# Reading an Arginine-Rich Surface: A Minibinder Against a Barstar-Like Protein

One arginine gives this site its character. It sits on a helix of the target, a long, positively charged side chain beside greasy leucines, so a binder has to satisfy a charge and cover oil in the same small area. More arginines lie around it, on the helix and in a nearby loop.

The target is a barstar (barnase inhibitor) domain-containing protein from Gordonia. Barstar itself is known for blocking the ribonuclease barnase.

Target sequence: MSPGVNDFLRATLHGGPAIALTSARLRNPGSGDPGLVARRIDGASARTLPGLFEAYAWAWDFPGYFGGNKDAFNDCMTDLDDGRFSPAGGTATTGFLTVVTRAEQFLADAPPADRAWFAQSQAGYRDDYRTVNAYGADRPVPLQFGVVLHTDLSHLRTVTDRWRAAGASPAVLITNGKD

The binder is a minibinder of 63 residues, built from three helices joined by loops.

Starting design: PAKRTEYGYDYSIDDLIAFAALLLTDPQIDPALKAALRAELDYHNEEDGTNWTLDEVFDRGRQ

Here is the predicted structure of the unmutated complex.
Amino acid sequence: MSPGVNDFLRATLHGGPAIALTSARLRNPGSGDPGLVARRIDGASARTLPGLFEAYAWAWDFPGYFGGNKDAFNDCMTDLDDGRFSPAGGTATTGFLTVVTRAEQFLADAPPADRAWFAQSQAGYRDDYRTVNAYGADRPVPLQFGVVLHTDLSHLRTVTDRWRAAGASPAVLITNGKD
Amino acid sequence: PAKRTEYGYDYSIDDLIAFAALLLTDPQIDPALKAALRAELDYHNEEDGTNWTLDEVFDRGRQ
């Protein structure tokens, strides 16, 4: 059975897929969880790896010294829980979600090895965030981590095949998040 | 591609039939993609007050 966005994110706490695909409506993905921090990226702005670095740096407020390389990206993505993204009202952070719109264009001009690297890296970030107190992080509870790739139905098979070829086992969502 | 909106895409019945036709070009229909089509068909029926079945959509896709 295919999960919705909230079920997808919950499963990441237990090693479920770090990448999901959907062609359904996404009104307010993850809005039922006040501790979830979500950011949106336009896949058309991230057709290449350099474009992905720029899009993520903007969406996730990477520091100004971000060098635009894979190692720097890994460092920035594993530091999202450093207090910069605390939910309002003192709500405990529950996780991080990136929503990529026009996902048929996302890394579409990148070499297959870069798509494979991206997919592997998201799984690695999922595993880091779900590990309490990992690597000196003061993380007393596990955190959700995922990417939702949003495309239209006419592209869904192509995008699914692309990310499976990249080594992802993406969840294909049949319902979106709710308010 | 379907009409893009603020929250994603609006699919006509013809869009759903076209997707079914695409799935029929595979030797085996991917169960996850079939489930995605079923979910969109259910949404379409609810919004438009129609009662298309998935079998009817695939039958039309075979045209």
């Amino acid at each position: 059975m295919s999960p919705g966005v909230n079920d997808f994110l919950r499963a990441t706490l237990h090693g479920g897929p770090a990448i999901a695909l959907t062609s359904a409506r996404l009104r307010n993905p993850g809005s039922g969880d006040p501790g979830l921090v979500a950011r949106r990226i336009d896949g058309a702005s991230a057709r290449t790896l350099p474009g992905l670095f720029e899009a993520y740096a903007w969406a996730w407020d990477f520091p100004g010294y971000f060098g635009g390389n894979k190692d720097a990206f890994n460092d920035c993505m594993t530091d999202l829980d450093d207090g910069r993204f605390s939910p309002a009202g003192g709500t405990a952070t529950t996780g991080f979600l990136t929503v990529v719109t026009r996902a048929e264009q996302f890394l579409a001009d990148a070499p297959p090895a870069d798509r494979a690297w991206f997919a592997q890296s998201q799984a690695g970030y999922r595993d880091d965030y779900r590990t309490v107190n990992a690597y000196g992080a003061d993380r007393p509870v596990p955190l959700q981590f995922g990417v939702v790739l949003h495309t239209d139905l006419s592209h869904l098979r192509t995008v699914t095949d692309r990310w499976r070829a990249a080594g992802a086992s993406p969840a294909v969502l049949i319902t979106n998040g709710k308010d | 591609p379907a009409k893009r909106t603020e929250y994603g895409y609006d699919y006509s019945i013809d869009d759903l039939i076209a997707f079914a036709a695409l799935l029929l070009t595979d030797p085996q229909i991917d169960p996850a993609l079939k489930a995605a089509l079923r979910a969109e068909l259910d949404y379409h029926n609810e919004e438009d007050g129609t009662n298309w079945t998935l079998d009817e959509v695939f039958d039309r896709g075979r045209q």

Every verdict on binding below comes from a computed estimate of the interface, and the structures are models too; nothing here was measured.

The central arginine is the target's R157. Its helix also offers L153, S154, L156, T160 and R164. Loops add S23 to R27, T151 and D152, and a stretch around V172 and I174. In the starting model, the binder's D26 forms a salt bridge with R157, T25 hydrogen-bonds to it, and L22 and L33 pack against it. Each step below tries one or more edits on the reference, meaning the best design so far.

## 1. D30A

The first edit is D30A. In the reference, D30 sits in the loop between the binder's second and third helices and forms a salt bridge with the target's R164. Alanine is small and uncharged.

The edit is predicted to be strongly deleterious, and the reference stays as it was. The model no longer places A30 against the target with any confidence. The likely reason is charge: alanine cannot answer an arginine as aspartate does.

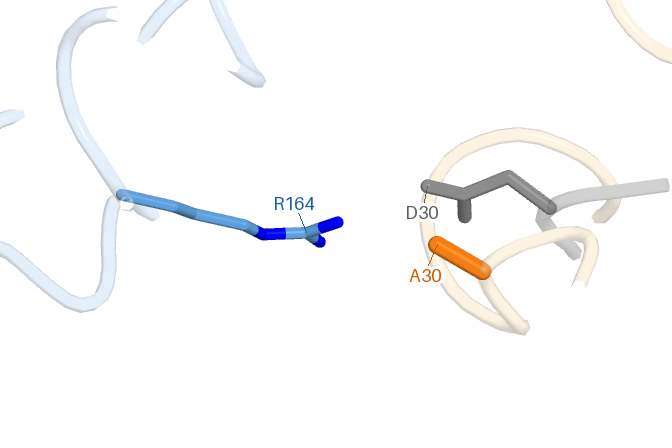
Close-up of D30A near the target's R164, with the old side chain in gray, the new one in orange and the target in blue. Dashes in these pictures mark polar contacts in a single prediction; the discussion ignores those that don't recur across predictions.

## 2. A36V

The next edit, A36V, is on the binder's third helix. A36 only grazes the target's L156, V172 and I174. Valine keeps the nonpolar character and adds some bulk.

The modelled interface improves, and A36V is carried into the reference. V36 now packs against L156 and I174, and elsewhere the binder's Y9 picks up contact with the target's H150. A plausible reading is that the larger nonpolar side chain covers more of this greasy patch.

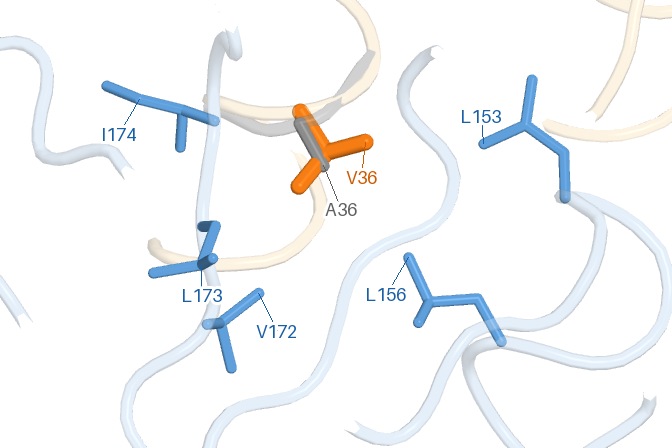
Close-up of A36V beside the target's L153, L156, V172, L173 and I174.

## 3. Y11F and A35L

Two edits come together here. Y11, in the loop after the first helix, hydrogen-bonds through its side chain to the backbone of the target's S23 and L153, and packs on S23, D152 and L153. Y11F keeps the ring but drops the hydroxyl. A35, on the third helix, lies at the edge of the target's I174, and A35L enlarges it.

Computed binding goes down sharply, and the reference is unchanged. Neither new side chain has a trustworthy placement. Loss of the tyrosine hydroxyl, and with it the hydrogen bonds, may contribute, but the pair cannot be separated from this result.

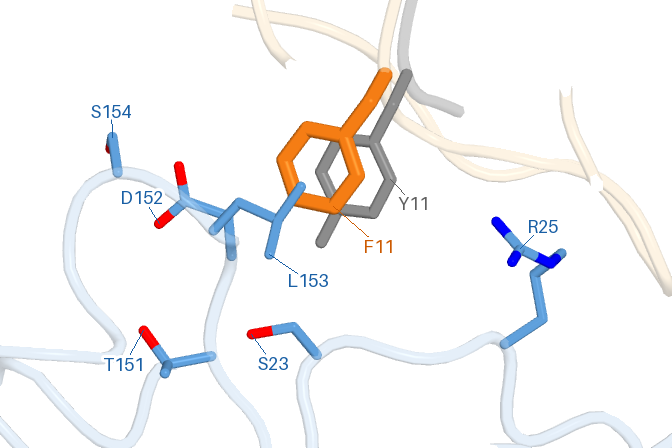
Close-up of Y11F, laid onto the earlier design's pose, near the target's S23, R25, T151, D152, L153 and S154.

## 4. G8L and Y43E

This step also pairs two edits. G8 sits in the loop after the first helix, just within reach of the target's H150, and G8L gives it a large nonpolar side chain. Y43, on the third helix, packs against the target's R25, and Y43E replaces its aromatic ring with a negative charge.

The pair is expected to reduce affinity by a wide margin, so neither edit is kept. The model loses confidence in how both residues meet the target. An acid facing an arginine looks reasonable on paper, and the contacts do not show which edit does the harm.

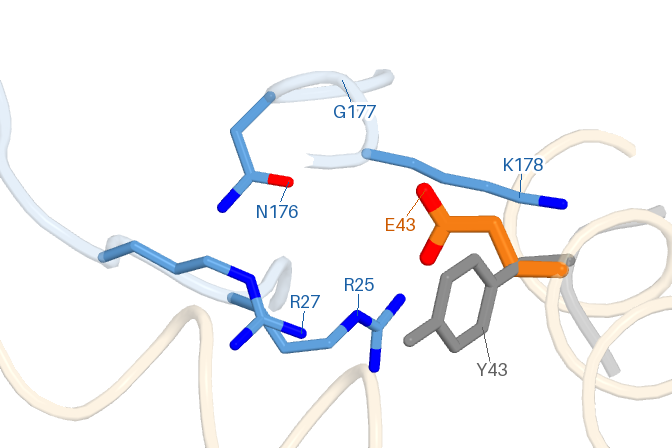
Close-up of Y43E, laid onto the earlier design's pose, near the target's R25, R27, N176, G177 and K178.

## 5. L22Q

L22Q is an edit on the second helix. L22 packs against the target's R157, while its backbone hydrogen-bonds to the same arginine. Glutamine is of similar size but polar.

The edit is predicted to improve binding, and it joins A36V in the reference. The backbone hydrogen bond and the packing on R157 both remain, and the Q22 side chain adds a hydrogen bond to the backbone of the target's S154. Some contacts elsewhere disappear: R4 with R102, Y11 with D152, and Y43 with R25. The gain probably reflects a polar side chain suiting polar surroundings better than leucine does.

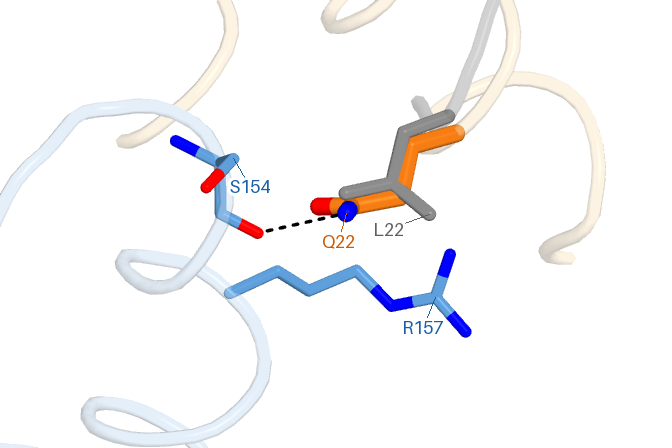
Close-up of L22Q beside the target's S154 and R157.

## 6. D10N and D30A

D30A returns, now on the updated reference and alongside D10N. D10, in the loop after the first helix, lies at the margin of the target's R25; asparagine is close to it in shape but neutral. D30 still holds its salt bridge with the target's R164.

Together the edits are predicted to impair binding severely, and the reference stands. N10 does gain a hydrogen bond to R25, and Y43 packs on R25 again, but A30 makes no lasting contact. The lost charge pairing at R164 is the likelier cause, since D30A also fared badly alone; the effect of D10N by itself remains unknown.

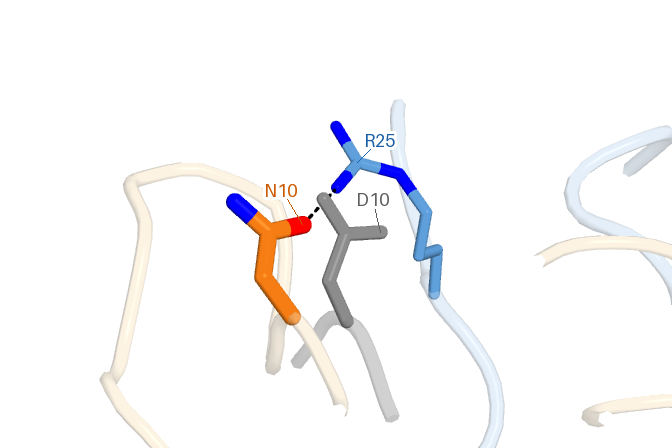
Close-up of D10N near the target's R25.

## 7. Q22Y

This edit, Q22Y, revisits the second helix. Q22 hydrogen-bonds through its side chain to the backbone of S154 and through its own backbone to R157, and it packs on R157. Tyrosine is also able to hydrogen-bond, but is bulkier and aromatic.

The modelled interface deteriorates greatly, and Q22 remains in the reference. Y22 has no dependable position against the target. Size is a reasonable suspect, as tyrosine keeps a polar group yet still fails to settle.

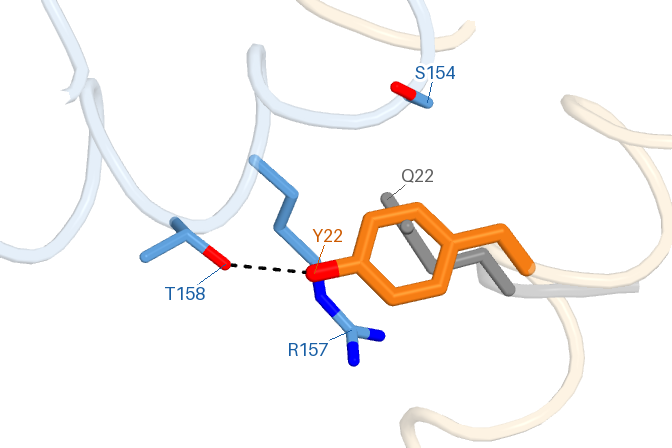
Close-up of Q22Y near the target's S154, R157 and T158.

## 8. Q22W

The same position now receives Q22W. The contacts at stake are those just described, with S154 and R157. Tryptophan is larger still, and mostly nonpolar.

This edit too is predicted to be highly deleterious, leaving the reference as it was. Again the model offers no reliable arrangement for the new side chain. The result is consistent with a position that has little room for a large aromatic group.

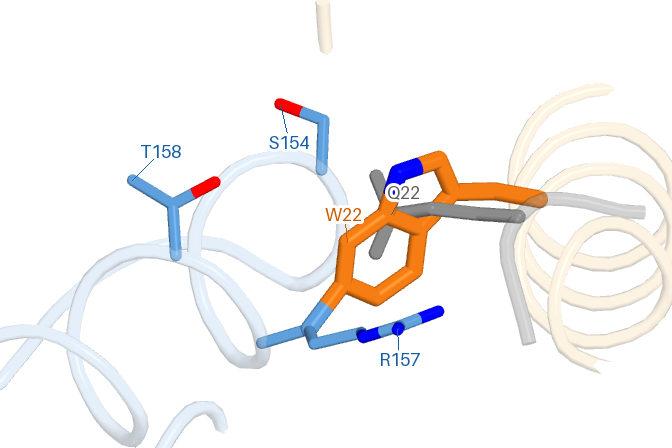
Close-up of Q22W near the target's S154, R157 and T158.

## 9. A35Y

A35Y tests the third helix, where A35 packs on the target's I174. Tyrosine brings a ring and a hydroxyl in place of a methyl group.

The edit is predicted to be neutral, so the reference does not change. Y35 keeps its contact with I174 and reaches S2, near the start of the target chain, while Y43 regains its packing on R25. The added contacts bring no computed benefit, and nothing in them explains why.

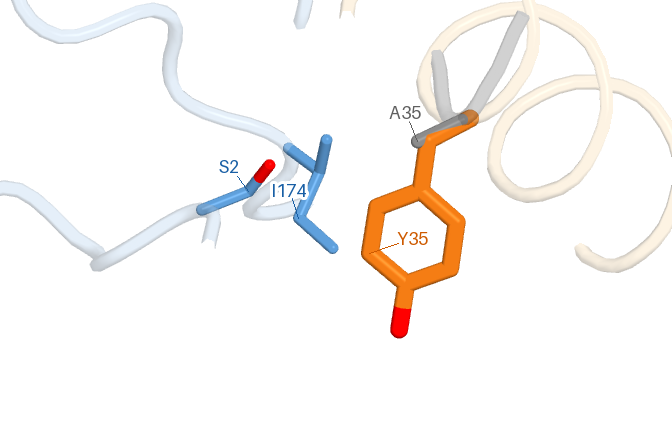
Close-up of A35Y near the target's S2 and I174.

## 10. F19M

F19M falls on the second helix, where F19 packs against both L153 and L156 of the target. Methionine is also nonpolar, but flexible and without a ring.

Computed binding drops a long way, and F19 stays. M19 still meets L153 but no longer L156. New contacts appear elsewhere, including a salt bridge between the binder's E6 and the target's R40, yet they do not make up the difference. The flexible chain probably fills the space between the leucines less well than the aromatic ring.

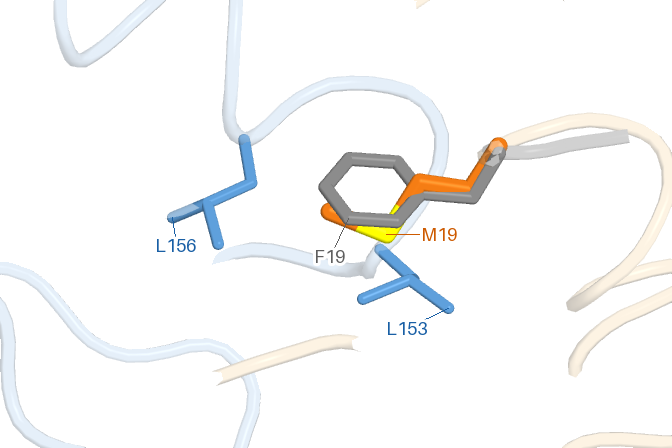
Close-up of F19M beside the target's L153 and L156.

## 11. A35S

Position 35 comes up again with A35S. A35 packs on I174, and serine is nearly as small but carries a hydroxyl.

The edit is expected to reduce affinity, and the reference is retained. S35 still packs on I174, so the listed contacts do not account for the loss. One possibility is that a small polar group sits poorly against isoleucine without adding the nonpolar surface that a tyrosine brings.

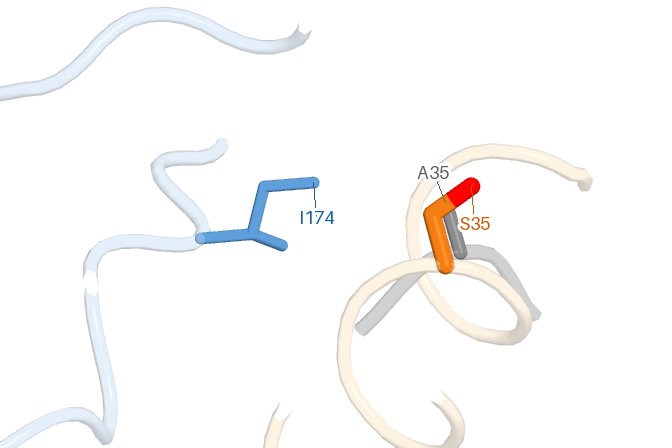
Close-up of A35S beside the target's I174.

## 12. Y11V

Here Y11V is made on its own. In the current reference, Y11 hydrogen-bonds through its side chain to the backbone of S23 and L153, and packs on L153. Valine is smaller and has no polar group.

Binding is predicted to be impaired heavily, and Y11 is kept. V11 still packs on L153, but both hydrogen bonds are gone; Y7 gains contact with the target's P29. The missing hydroxyl is a likely cause, and the lost ring may add to it.

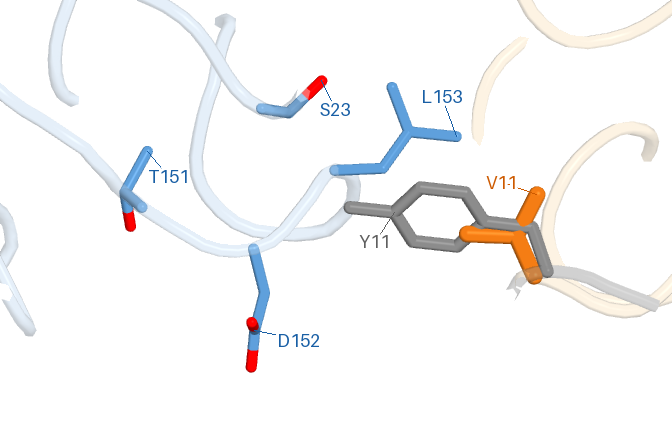
Close-up of Y11V near the target's S23, T151, D152 and L153.

## 13. Y7R

Y7R changes the end of the first helix. Y7 shares a backbone-to-backbone hydrogen bond with the target's L26 and packs on L26 and R27. Arginine is long and positively charged.

The modelled interface deteriorates, and the edit is dropped. R7 merely skims R25, the hydrogen bond with L26 is lost, and Y9 no longer packs on D152. Like charges probably repel here, with R25 and R27 both close by.

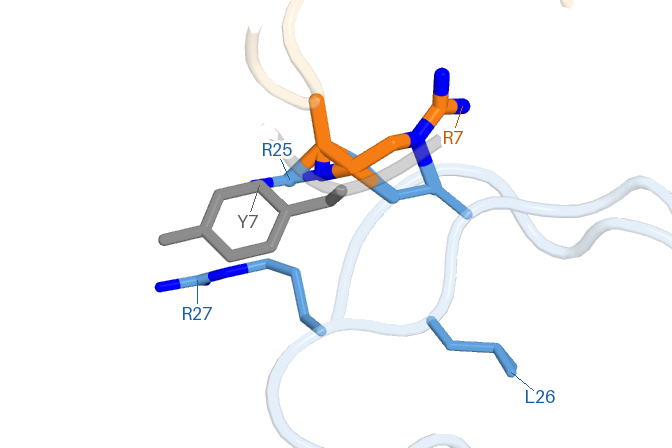
Close-up of Y7R near the target's R25, L26 and R27.

## 14. A32D and V36A

Two edits on the third helix are combined. A32 packs on the target's V172, and A32D introduces a negative charge. V36 packs on L156, and V36A restores the alanine of the starting design.

Taken together, they are predicted to be neutral, and the reference holds. D32 forms a salt bridge with R164 and still touches V172, whereas A36 falls back to glancing contact with L156 and I174. R4 and Y43 also recover packing on R102 and R25. A gain in charge pairing may be offsetting a loss of nonpolar contact, though the pair does not prove it.

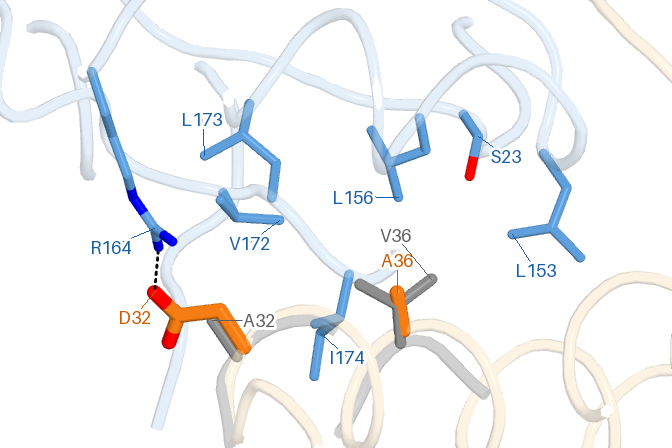
Close-up of V36A and A32D near the target's S23, L153, L156, R164, V172, L173 and I174.

## 15. Y7D and Y9T

This step makes two edits near the end of the first helix. Y7 has its backbone hydrogen bond with L26 and its packing on L26 and R27; Y7D swaps the ring for a short acid. Y9, in the following loop, packs on T151 and D152, and Y9T makes it much smaller.

The pair is predicted to be beneficial, and both edits enter the reference with A36V and L22Q. D7 packs on R27, though the hydrogen bond with L26 is gone, and T9 has only slight contact with R25 and D152. A negative charge near R27 is a plausible source of the gain, but the share owed to each edit is unresolved.

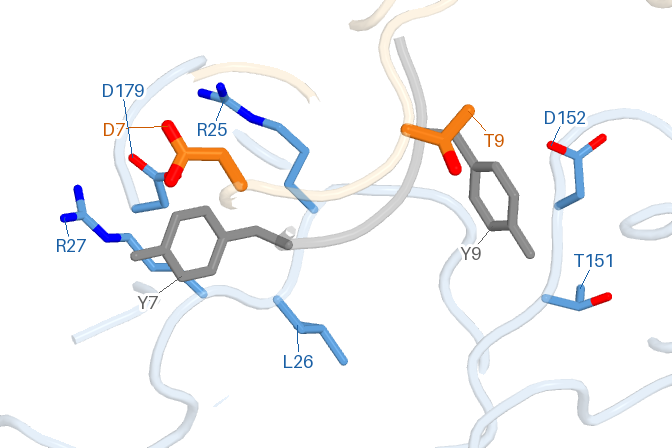
Close-up of Y7D and Y9T near the target's R25, L26, R27, T151, D152 and D179.

## 16. E46A

E46A lies on the third helix. E46 has no lasting contact with the target, and alanine removes its charge.

Computed binding holds level, and the reference keeps E46. A46 has no lasting contact either, which fits a side chain that plays little part in the interface.

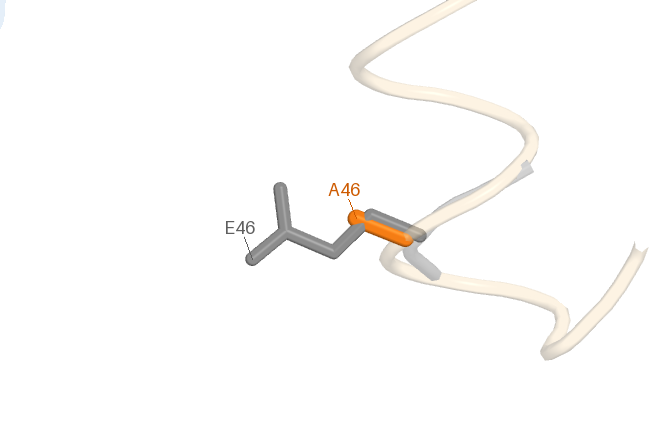
Close-up of E46A, with no target residue close enough to be drawn.

## 17. L33K

The edit L33K is also on the third helix. L33 packs on the target's L156 and R157. Lysine is long, and positively charged at its tip.

Affinity is expected to fall steeply, and L33 remains. The model cannot settle K33 against the target. A positive charge is an unlikely partner for R157, and a poor substitute for leucine beside L156.

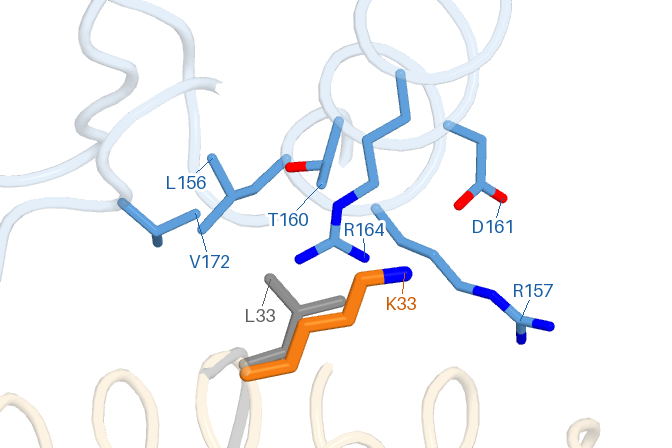
Close-up of L33K, laid onto the earlier design's pose, near the target's L156, R157, T160, D161, R164 and V172.

## The final design

The best design overall is the reference from step 15, carrying Y7D, Y9T, L22Q and A36V. Its interface is modelled with confidence, and its predicted binding is far better than that of the starting design.

Final design: PAKRTEDGTDYSIDDLIAFAAQLLTDPQIDPALKAVLRAELDYHNEEDGTNWTLDEVFDRGRQ

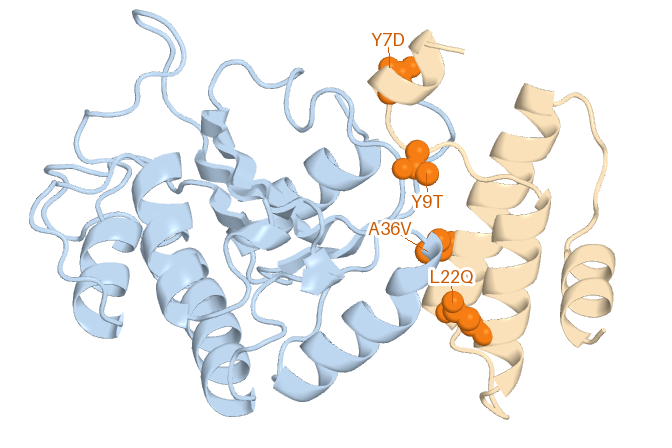
The whole final complex, with the target in pale blue, the binder in pale orange and the side chains that differ from the start as orange spheres.

## What this target wants from a binder

The predictions favor a binder that meets the target's arginines with acids and its leucines with nonpolar side chains. D30 is the clearest case of the first: removing its charge opposite R164 is costly alone and again in company. D26 and T25 hold R157 in the final model, but neither was edited, so their importance is inferred from contacts alone. Near R25 and R27, position 7 disfavors arginine, while aspartate does well together with Y9T.

The nonpolar core rests on F19 and L33. The predictions favor keeping phenylalanine against L153 and L156, and leucine against L156 and R157; methionine at the first and lysine at the second both cost a great deal. Valine at position 36 helps when added to the starting design, although its reversal alongside A32D makes no net difference. That same result leaves an acid at position 32 as an open option for reaching R164.

Two positions call for polar precision. Y11 is best left as tyrosine, able both to pack and to hydrogen-bond to the target's backbone; valine does badly alone, and phenylalanine does badly alongside A35L. Position 22 favors glutamine over leucine, and both over tyrosine or tryptophan.

Elsewhere the guidance is looser. Position 35 accepts alanine or tyrosine but not serine, with leucine unresolved. Y43 reaches R25 and G177 in the final model, and the only attempt to replace it, made with G8L, fares badly. Position 46 appears free to vary. Above all, the predictions advise against adding positive charge near the arginines, and against forcing large aromatic rings in beside S154 and R157.